Biochemist: What surface does this minibinder cover on its target, the bacterial nucleoid-associated protein UZ16_OP3001003366? Here are the two chains.

Target: MFKGLGDLAGLVKNARDIQQKVEELKASLAEVTAEGVSGGGLVRVRGKGDGTILSVEIDEQTVRDGDVEMLQDLVLAAINSYNQKLAELRREKITELTGGLLPPGFDLGL

Starting binder: SNEERFEAAIKRVKKRSKKMSDKQLNKFGSLAVLAIVVLEERAEENGDDTDEEDLLQLARWRRALVEVLEAIERKKRARNQ

Structure prediction before any mutation:
């Protein structure tokens, strides 16, 4: 039934090449920054492509207004905005790497 | 919808292997190998707690790899007449 050890070995070699490119992609993401914003810029969350958060900036007047619930909503939205940009970046890179042949959500361990 | 896309890829390998280029077939096979490795490592780490969906995907990717290897062999035989 299955006879092609040479064919399998070739596929494994190519898979290792793809895996190496995934590791390089992981490393390159750690060198990139992304920003999530909410309220048209009232809260800004910046972080690295690997998920490390670098800063949270909040509009001073928004803090002085004293609306804690609104501030919490704005921070939450900025964090979600940042995570959405990371997800979009990862998806684009996976699609480029795989030629779109993997189901969306199978992320190769990124 | 992810299941639909995966099943479409399997059907393409089975029913359209004659129409896939060697490069496309090898790429899909190499991705199947990588997916299997990732899922096997995850199952090994989780042991008896392994997600049933992961086990289902593993079976599907193993089947896809077998189909790819058989398709590669069929193409080689067709060229050798």
């Amino acid at each position: 039934m299955f006879k092609g050890l040479g064919d399998l070995a070739g596929l494994v070699k190519n898979a290792r090449d793809i895996q190496q490119k995934v590791e390089e992609l992981k490393a390159s993401l750690a060198e990139v920054t992304a920003e999530g914003v909410s309220g048209g810029g009232l809260v800004r969350v910046r972080g690295k492509g690997d998920g490390t958060i670098l800063s949270v900036e909040i509009d001073e007047q928004t803090v002085r207004d004293g609306d804690v619930e609104m501030l919490q909503d704005l921070v939450l939205a900025a964090i979600n905005s940042y995570n959405q940009k990371l997800a979009e970046l990862r998806r684009e890179k996976i699609t480029e790497l795989t030629g779109g042949l993997l189901p969306p959500g199978f992320d190769l361990g990124l | 919808s992810n299941e639909e896309r995966f099943e479409a890829a399997i059907k393409r390998v089975k029913k359209r292997s004659k129409k896939m280029s060697d490069k496309q077939l090898n790429k899909f096979g190499s991705l199947a190998v990588l997916a299997i490795v990732v899922l096997e490592e995850r199952a090994e780490e989780n042991g008896d707690d392994t997600d049933e969906e992961d086990l289902l995907q593993l079976a599907r990717w193993r089947r896809a790899l077998v189909e790819v290897l058989e398709a590669i062999e069929r193409k080689k035989r067709a060229r050798n007449q």

Structural biologist: It covers a largely hydrophobic surface, formed by a helix near the target's N-terminus and a leucine-rich stretch near its C-terminus. The starting hold looks sparse, with the binder's L34, on its second helix, resting against the target's I18 and L108. All structures and binding effects here are model predictions, so experiments might show something different.

Biochemist: What is your verdict on the binder edit L31E: a help, a hindrance, or neither?

Structural biologist: A large hindrance, by prediction. L31, on the second helix, only grazes the target's I18, yet with glutamate there the binder finds no reliable placement. A charge is probably costly so close to a hydrophobic patch.

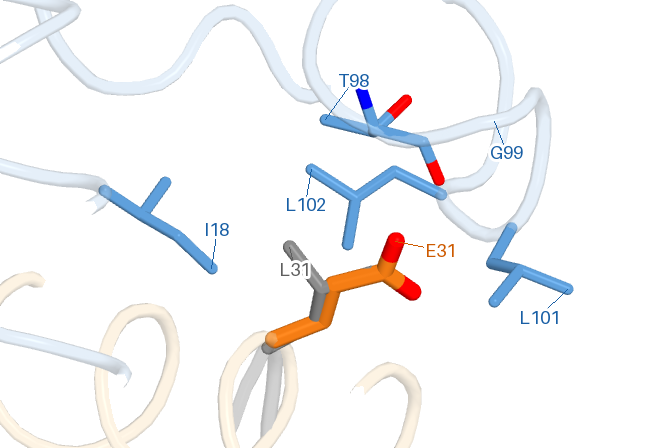
L31E overlaid on the earlier pose near the target's I18, T98 and L101, with the old side chain gray, the new one orange and target residues blue. Only one of the repeated predictions is pictured each time, with dashes for its possible hydrogen bonds; only those that persist from model to model count as bonds in the text.

Biochemist: How does L69F affect the binder's recognition of the target?

Structural biologist: Predicted recognition suffers badly. L69, on the third helix, has no lasting contact with the target, and with phenylalanine the docking becomes uncertain. The ring may be too bulky, but the contacts don't establish that.

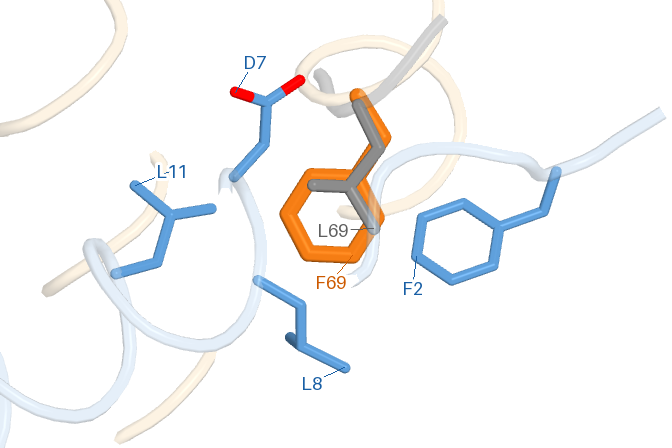
L69F overlaid on the earlier pose, with the target's F2, D7, L8 and L11.

Biochemist: Does L65V + I72K strengthen binding?

Structural biologist: No, predicted binding stays about the same. The binder sits differently, but neither of these third-helix positions engages the target consistently, before or after. The starting design remains the running best.

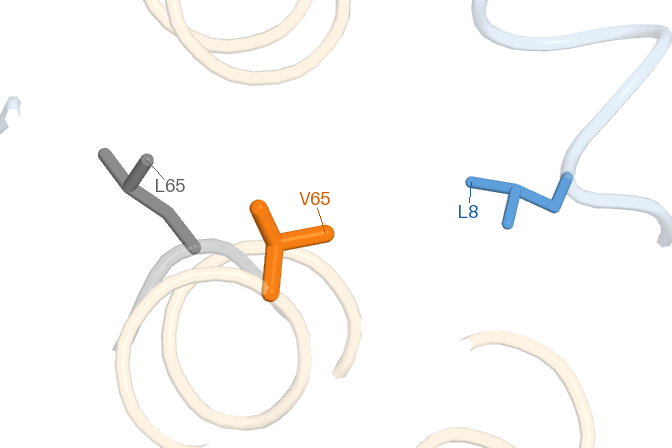
L65V beside the target's L8, with the old binder overlaid on the new pose.

Biochemist: Would G29L + S30W make the binder worse or better?

Structural biologist: Much worse, as modelled. Neither original residue holds the target steadily, and the candidate has no dependable binding arrangement. Putting large side chains at adjacent small positions on the second helix could cause crowding, though I can't separate their effects.

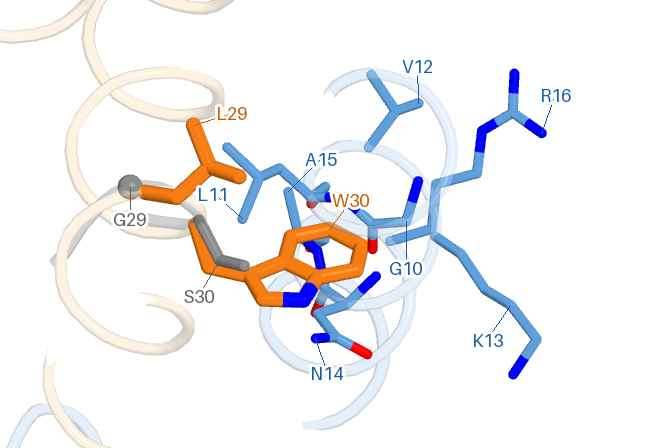
G29L + S30W overlaid on the earlier pose, near the target's G10, L11, N14 and A15.

Biochemist: Is the G29K candidate predicted to be the better binder?

Structural biologist: No, it is predicted to be far worse. Glycine has no regular target contact to lose, yet lysine leaves the complex poorly defined. Perhaps this position needs the room that glycine leaves.

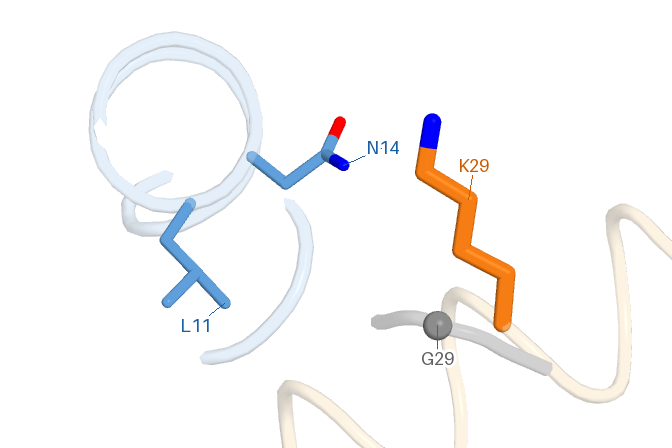
G29K with the target's L11 and N14.

Biochemist: Is F28V + V33I a help, a hindrance, or neither?

Structural biologist: A predicted hindrance. Neither second-helix residue has a stable target contact beforehand, and afterward the binder's placement is unclear. One edit removes an aromatic ring and the other adds a little bulk, but this pair alone can't say which matters.

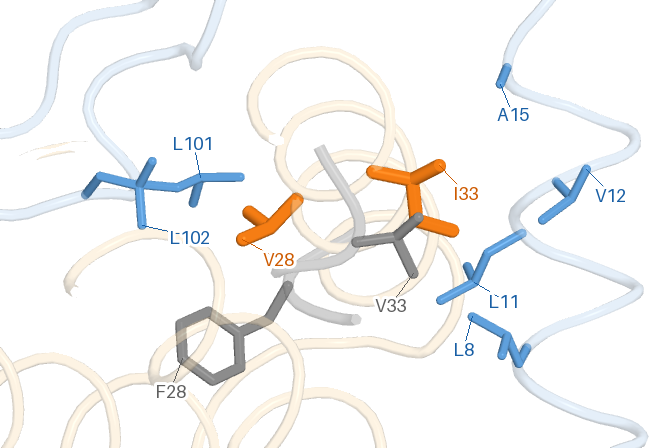
F28V + V33I with the target's L8, L11, V12, A15 and L101.

Biochemist: What does L34R do to recognition?

Structural biologist: It suffers greatly in the prediction. Leucine lies against the target's I18 and L108, whereas arginine yields no convincing complex. I infer that a charged group is a poor substitute at this hydrophobic foothold.

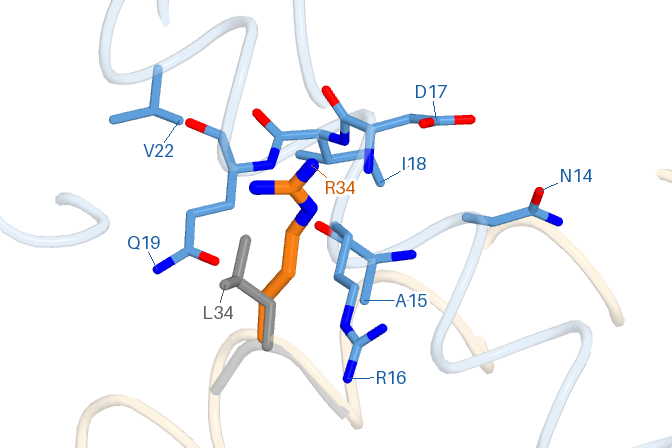
L34R overlaid on the earlier pose, near the target's A15, I18, Q19 and V22.

Biochemist: Does F28Y + V33I strengthen binding?

Structural biologist: No, computed binding is about level, so the running best is unchanged. The binder shifts, and both previously unengaged positions find partners: Y28 meets the target's L101, and I33 meets L11, V12 and A15. New contacts evidently don't guarantee a gain. Since F28V + V33I fares worse with the same isoleucine, position 28 seems to prefer an aromatic ring to valine.

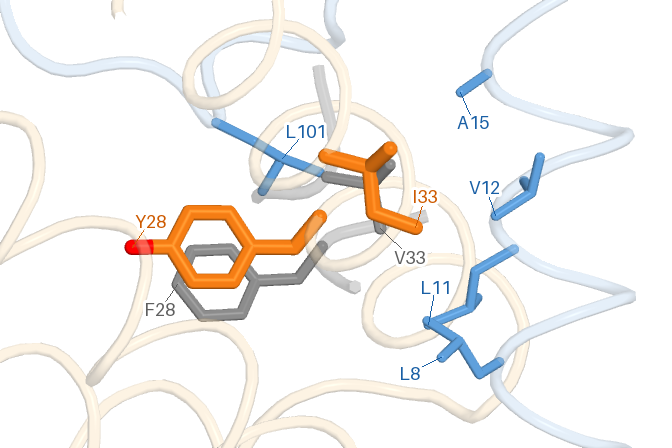
F28Y + V33I with the target's L11, V12, A15 and L101.

Biochemist: Would F28G make things worse or better?

Structural biologist: The prediction is far worse. Although F28 has no persistent target contact in the starting design, the binder loses a clear docking position without it. That fits the need for a ring, which may support the binder's own packing, and glycine may also loosen the helix.

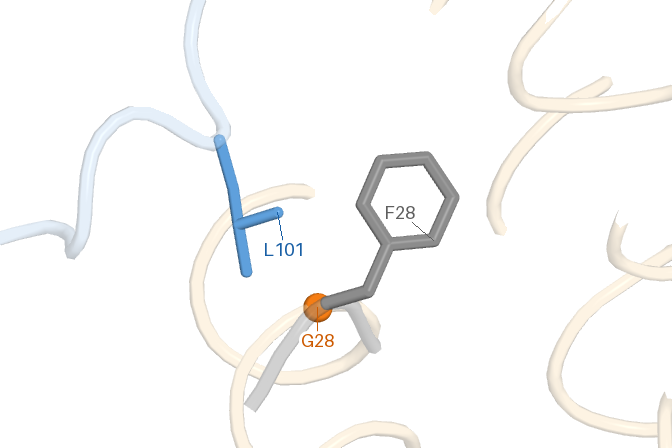
F28G overlaid on the earlier pose, beside the target's L101.

Biochemist: Is G29M predicted to give the better binder?

Structural biologist: No, a much poorer one is expected. Methionine replaces a glycine with no firm target contact, and no trustworthy arrangement emerges. With lysine and the leucine-containing pair also faring badly, size looks a likelier problem than charge.

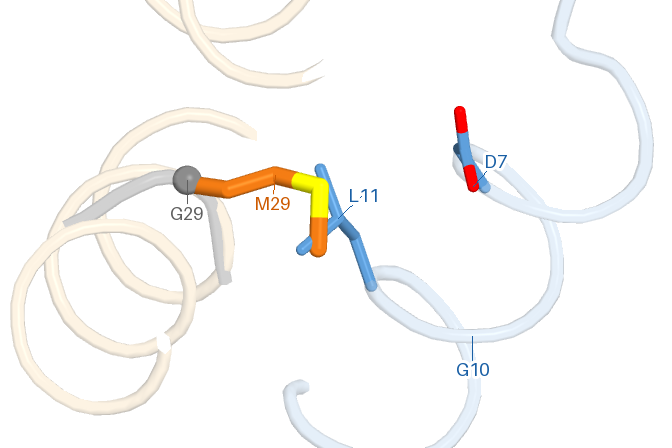
G29M overlaid on the earlier pose, with the target's D7, G10 and L11.

Biochemist: What is your verdict on V38K + I72M?

Structural biologist: A predicted help, and this candidate becomes the running best. Neither old residue engages the target consistently. Now M72, on the third helix, nestles against the target's D7 and L11, while K38, on the second, just brushes Q19, L108 and L110. The binder shifts, also bringing its V33 against the target's L11. Flexible, nonpolar methionine plausibly suits that leucine, but the credit belongs to the pair.

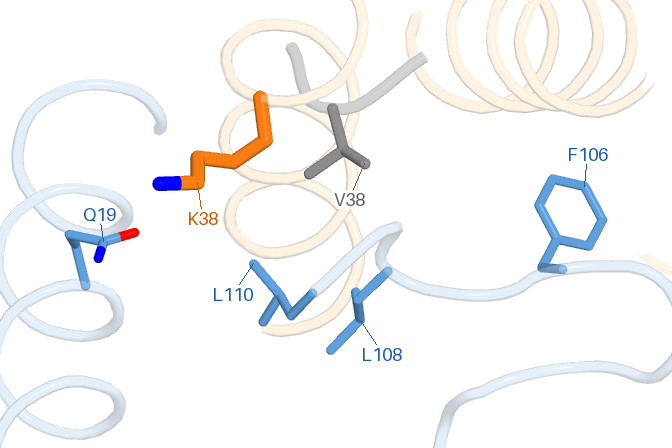
V38K with the target's Q19, F106, L108 and L110.

Biochemist: On that new background, how does L31K affect recognition?

Structural biologist: Modelled recognition drops sharply. The binder's L31 now sits against the target's I18 and T98, and lysine leaves the docking unresolved. Both charges have done badly here, which suggests that the site needs a nonpolar side chain.

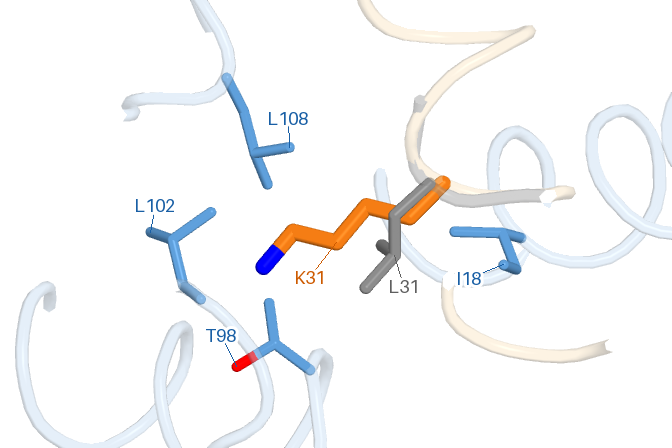
L31K overlaid on the earlier pose, with the target's I18, T98, L102 and L108.

Biochemist: Does R16Y + Q57E strengthen binding?

Structural biologist: No, predicted binding gets much weaker. R16, on the first helix, lightly touches the target's L101, L102 and P103. Q57, on the third, hydrogen-bonds to the backbone of the target's G105 and D107 and lies against F106 and D107. In the candidate, the binder shifts and neither replacement keeps a regular contact. Glutamate lacks glutamine's hydrogen-bond donor and could be repelled by D107, though the tyrosine may contribute too.

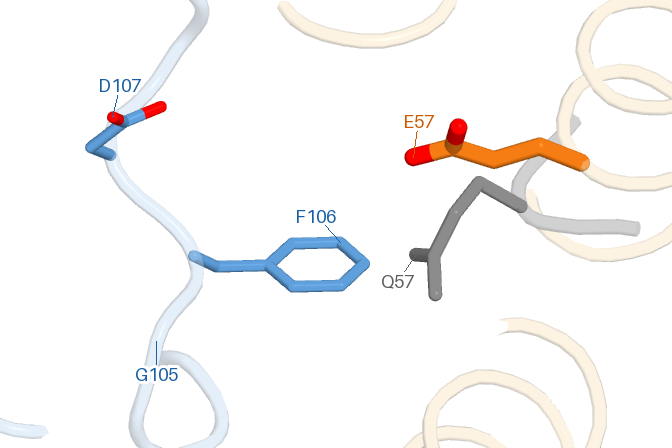
Q57E with the target's G105, F106 and D107.

Biochemist: Would N26H make the binder worse or better?

Structural biologist: Better, by prediction, so it joins V38K + I72M in the running best. On the second helix, asparagine's hydrogen bond to the target's N14 gives way to histidine lying against both L11 and N14. The binder's S30 picks up a hydrogen bond to N14, and its R12 gains contact with the target's P104. A flat, polar ring may suit this border between nonpolar and polar residues.

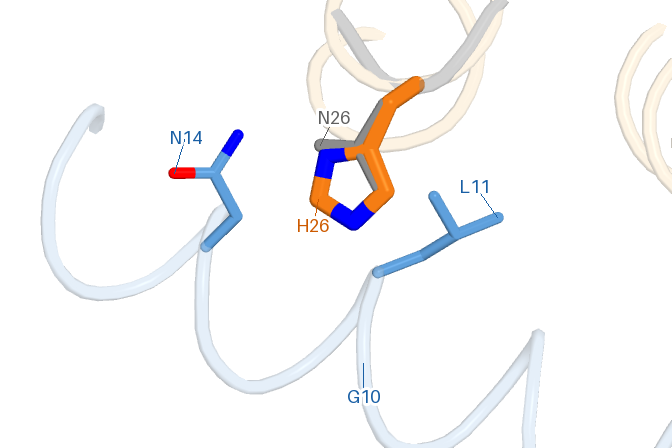
N26H with the target's G10, L11 and N14.

Biochemist: Is the L34Y candidate predicted to be the better binder?

Structural biologist: Yes, it is predicted to be better, and the edit is carried forward. In the preceding design, L34 touches the target's I18 and Q19. Tyrosine keeps those and reaches V22, although the binder's L31 loses contact with the target's L108. The ring probably covers more of the target helix without bringing the charge that arginine does.

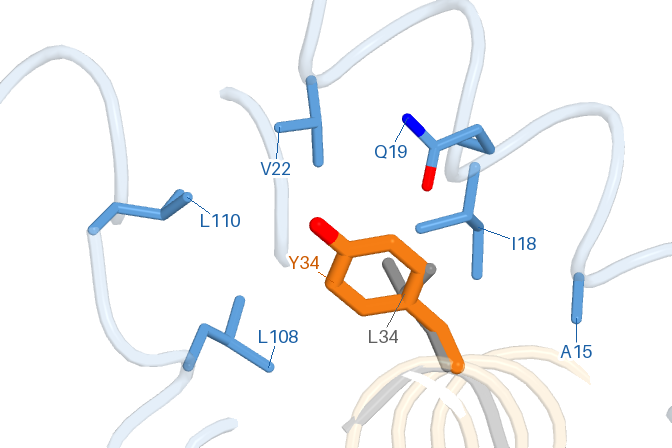
L34Y with the target's A15, I18, Q19 and V22.

Biochemist: Is A9L a help, a hindrance, or neither?

Structural biologist: A major hindrance, as computed. A9, on the first helix, fits against the target's F106. Leucine meets P103 instead, and the binder's R12 loses both its packing against the target's P104 and its hydrogen bond to that backbone. The larger side chain probably disturbs the close fit with this loop.

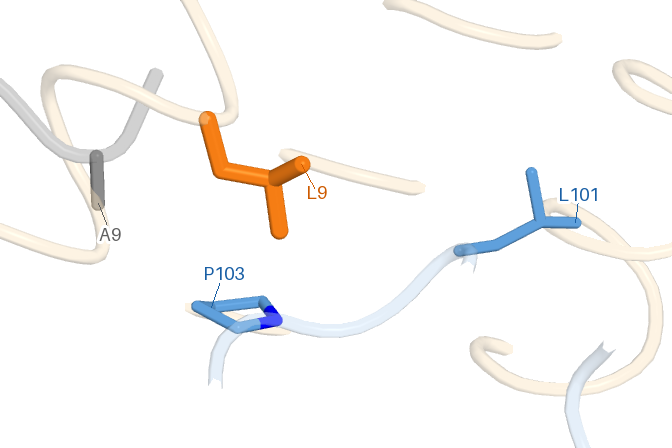
A9L near the target's L101 and P103, with the old binder overlaid on the new pose.

Biochemist: Which design comes out best overall?

Structural biologist: The one carrying N26H + L34Y + V38K + I72M. It is predicted to bind far better than the start, with a confidently modelled interface.

Final binder: SNEERFEAAIKRVKKRSKKMSDKQLHKFGSLAVYAIVKLEERAEENGDDTDEEDLLQLARWRRALVEVLEAMERKKRARNQ

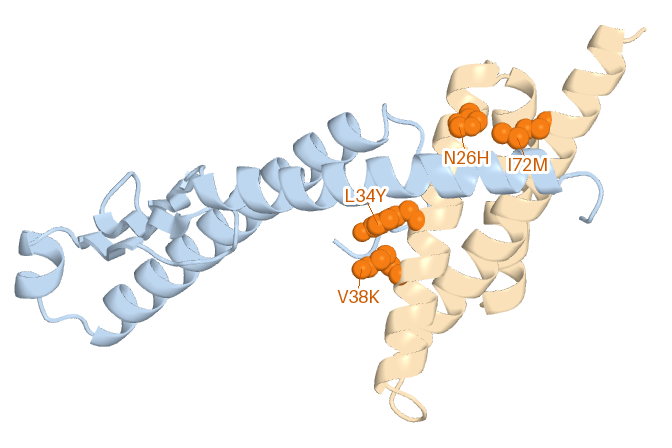
The whole final complex, with the target pale blue, the binder pale orange and side chains that differ from the start shown as orange spheres.

Biochemist: So what does this target want from a binder?

Structural biologist: The predictions favor a broad, mostly nonpolar face along the target's N-terminal helix. That means binder residues like H26 against L11 and N14, a nonpolar L31 against I18 and T98, V33 against L11, V12 and A15, and an aromatic Y34 reaching V22. The binder's L69 and M72 cover the D7 end, where K76 forms a salt bridge. M72 comes paired with K38, which has no clear contact in the final complex.

In the target's C-terminal loop, F106 is surrounded by the binder's small A9 together with V13, Q57, R60, W61 and A64, while the aromatic F28 lies against L101 and P103. Hydrogen-bond donors on the binder's R12, Q57, R60 and W61 hold the loop's backbone. Many of these residues are never edited alone, so their importance is inferred from contacts.

On the binder, the predictions argue against charge at 31, arginine at 34, large side chains at 9 or 29, loss of the ring at 28, phenylalanine at 69, and the pair R16Y + Q57E.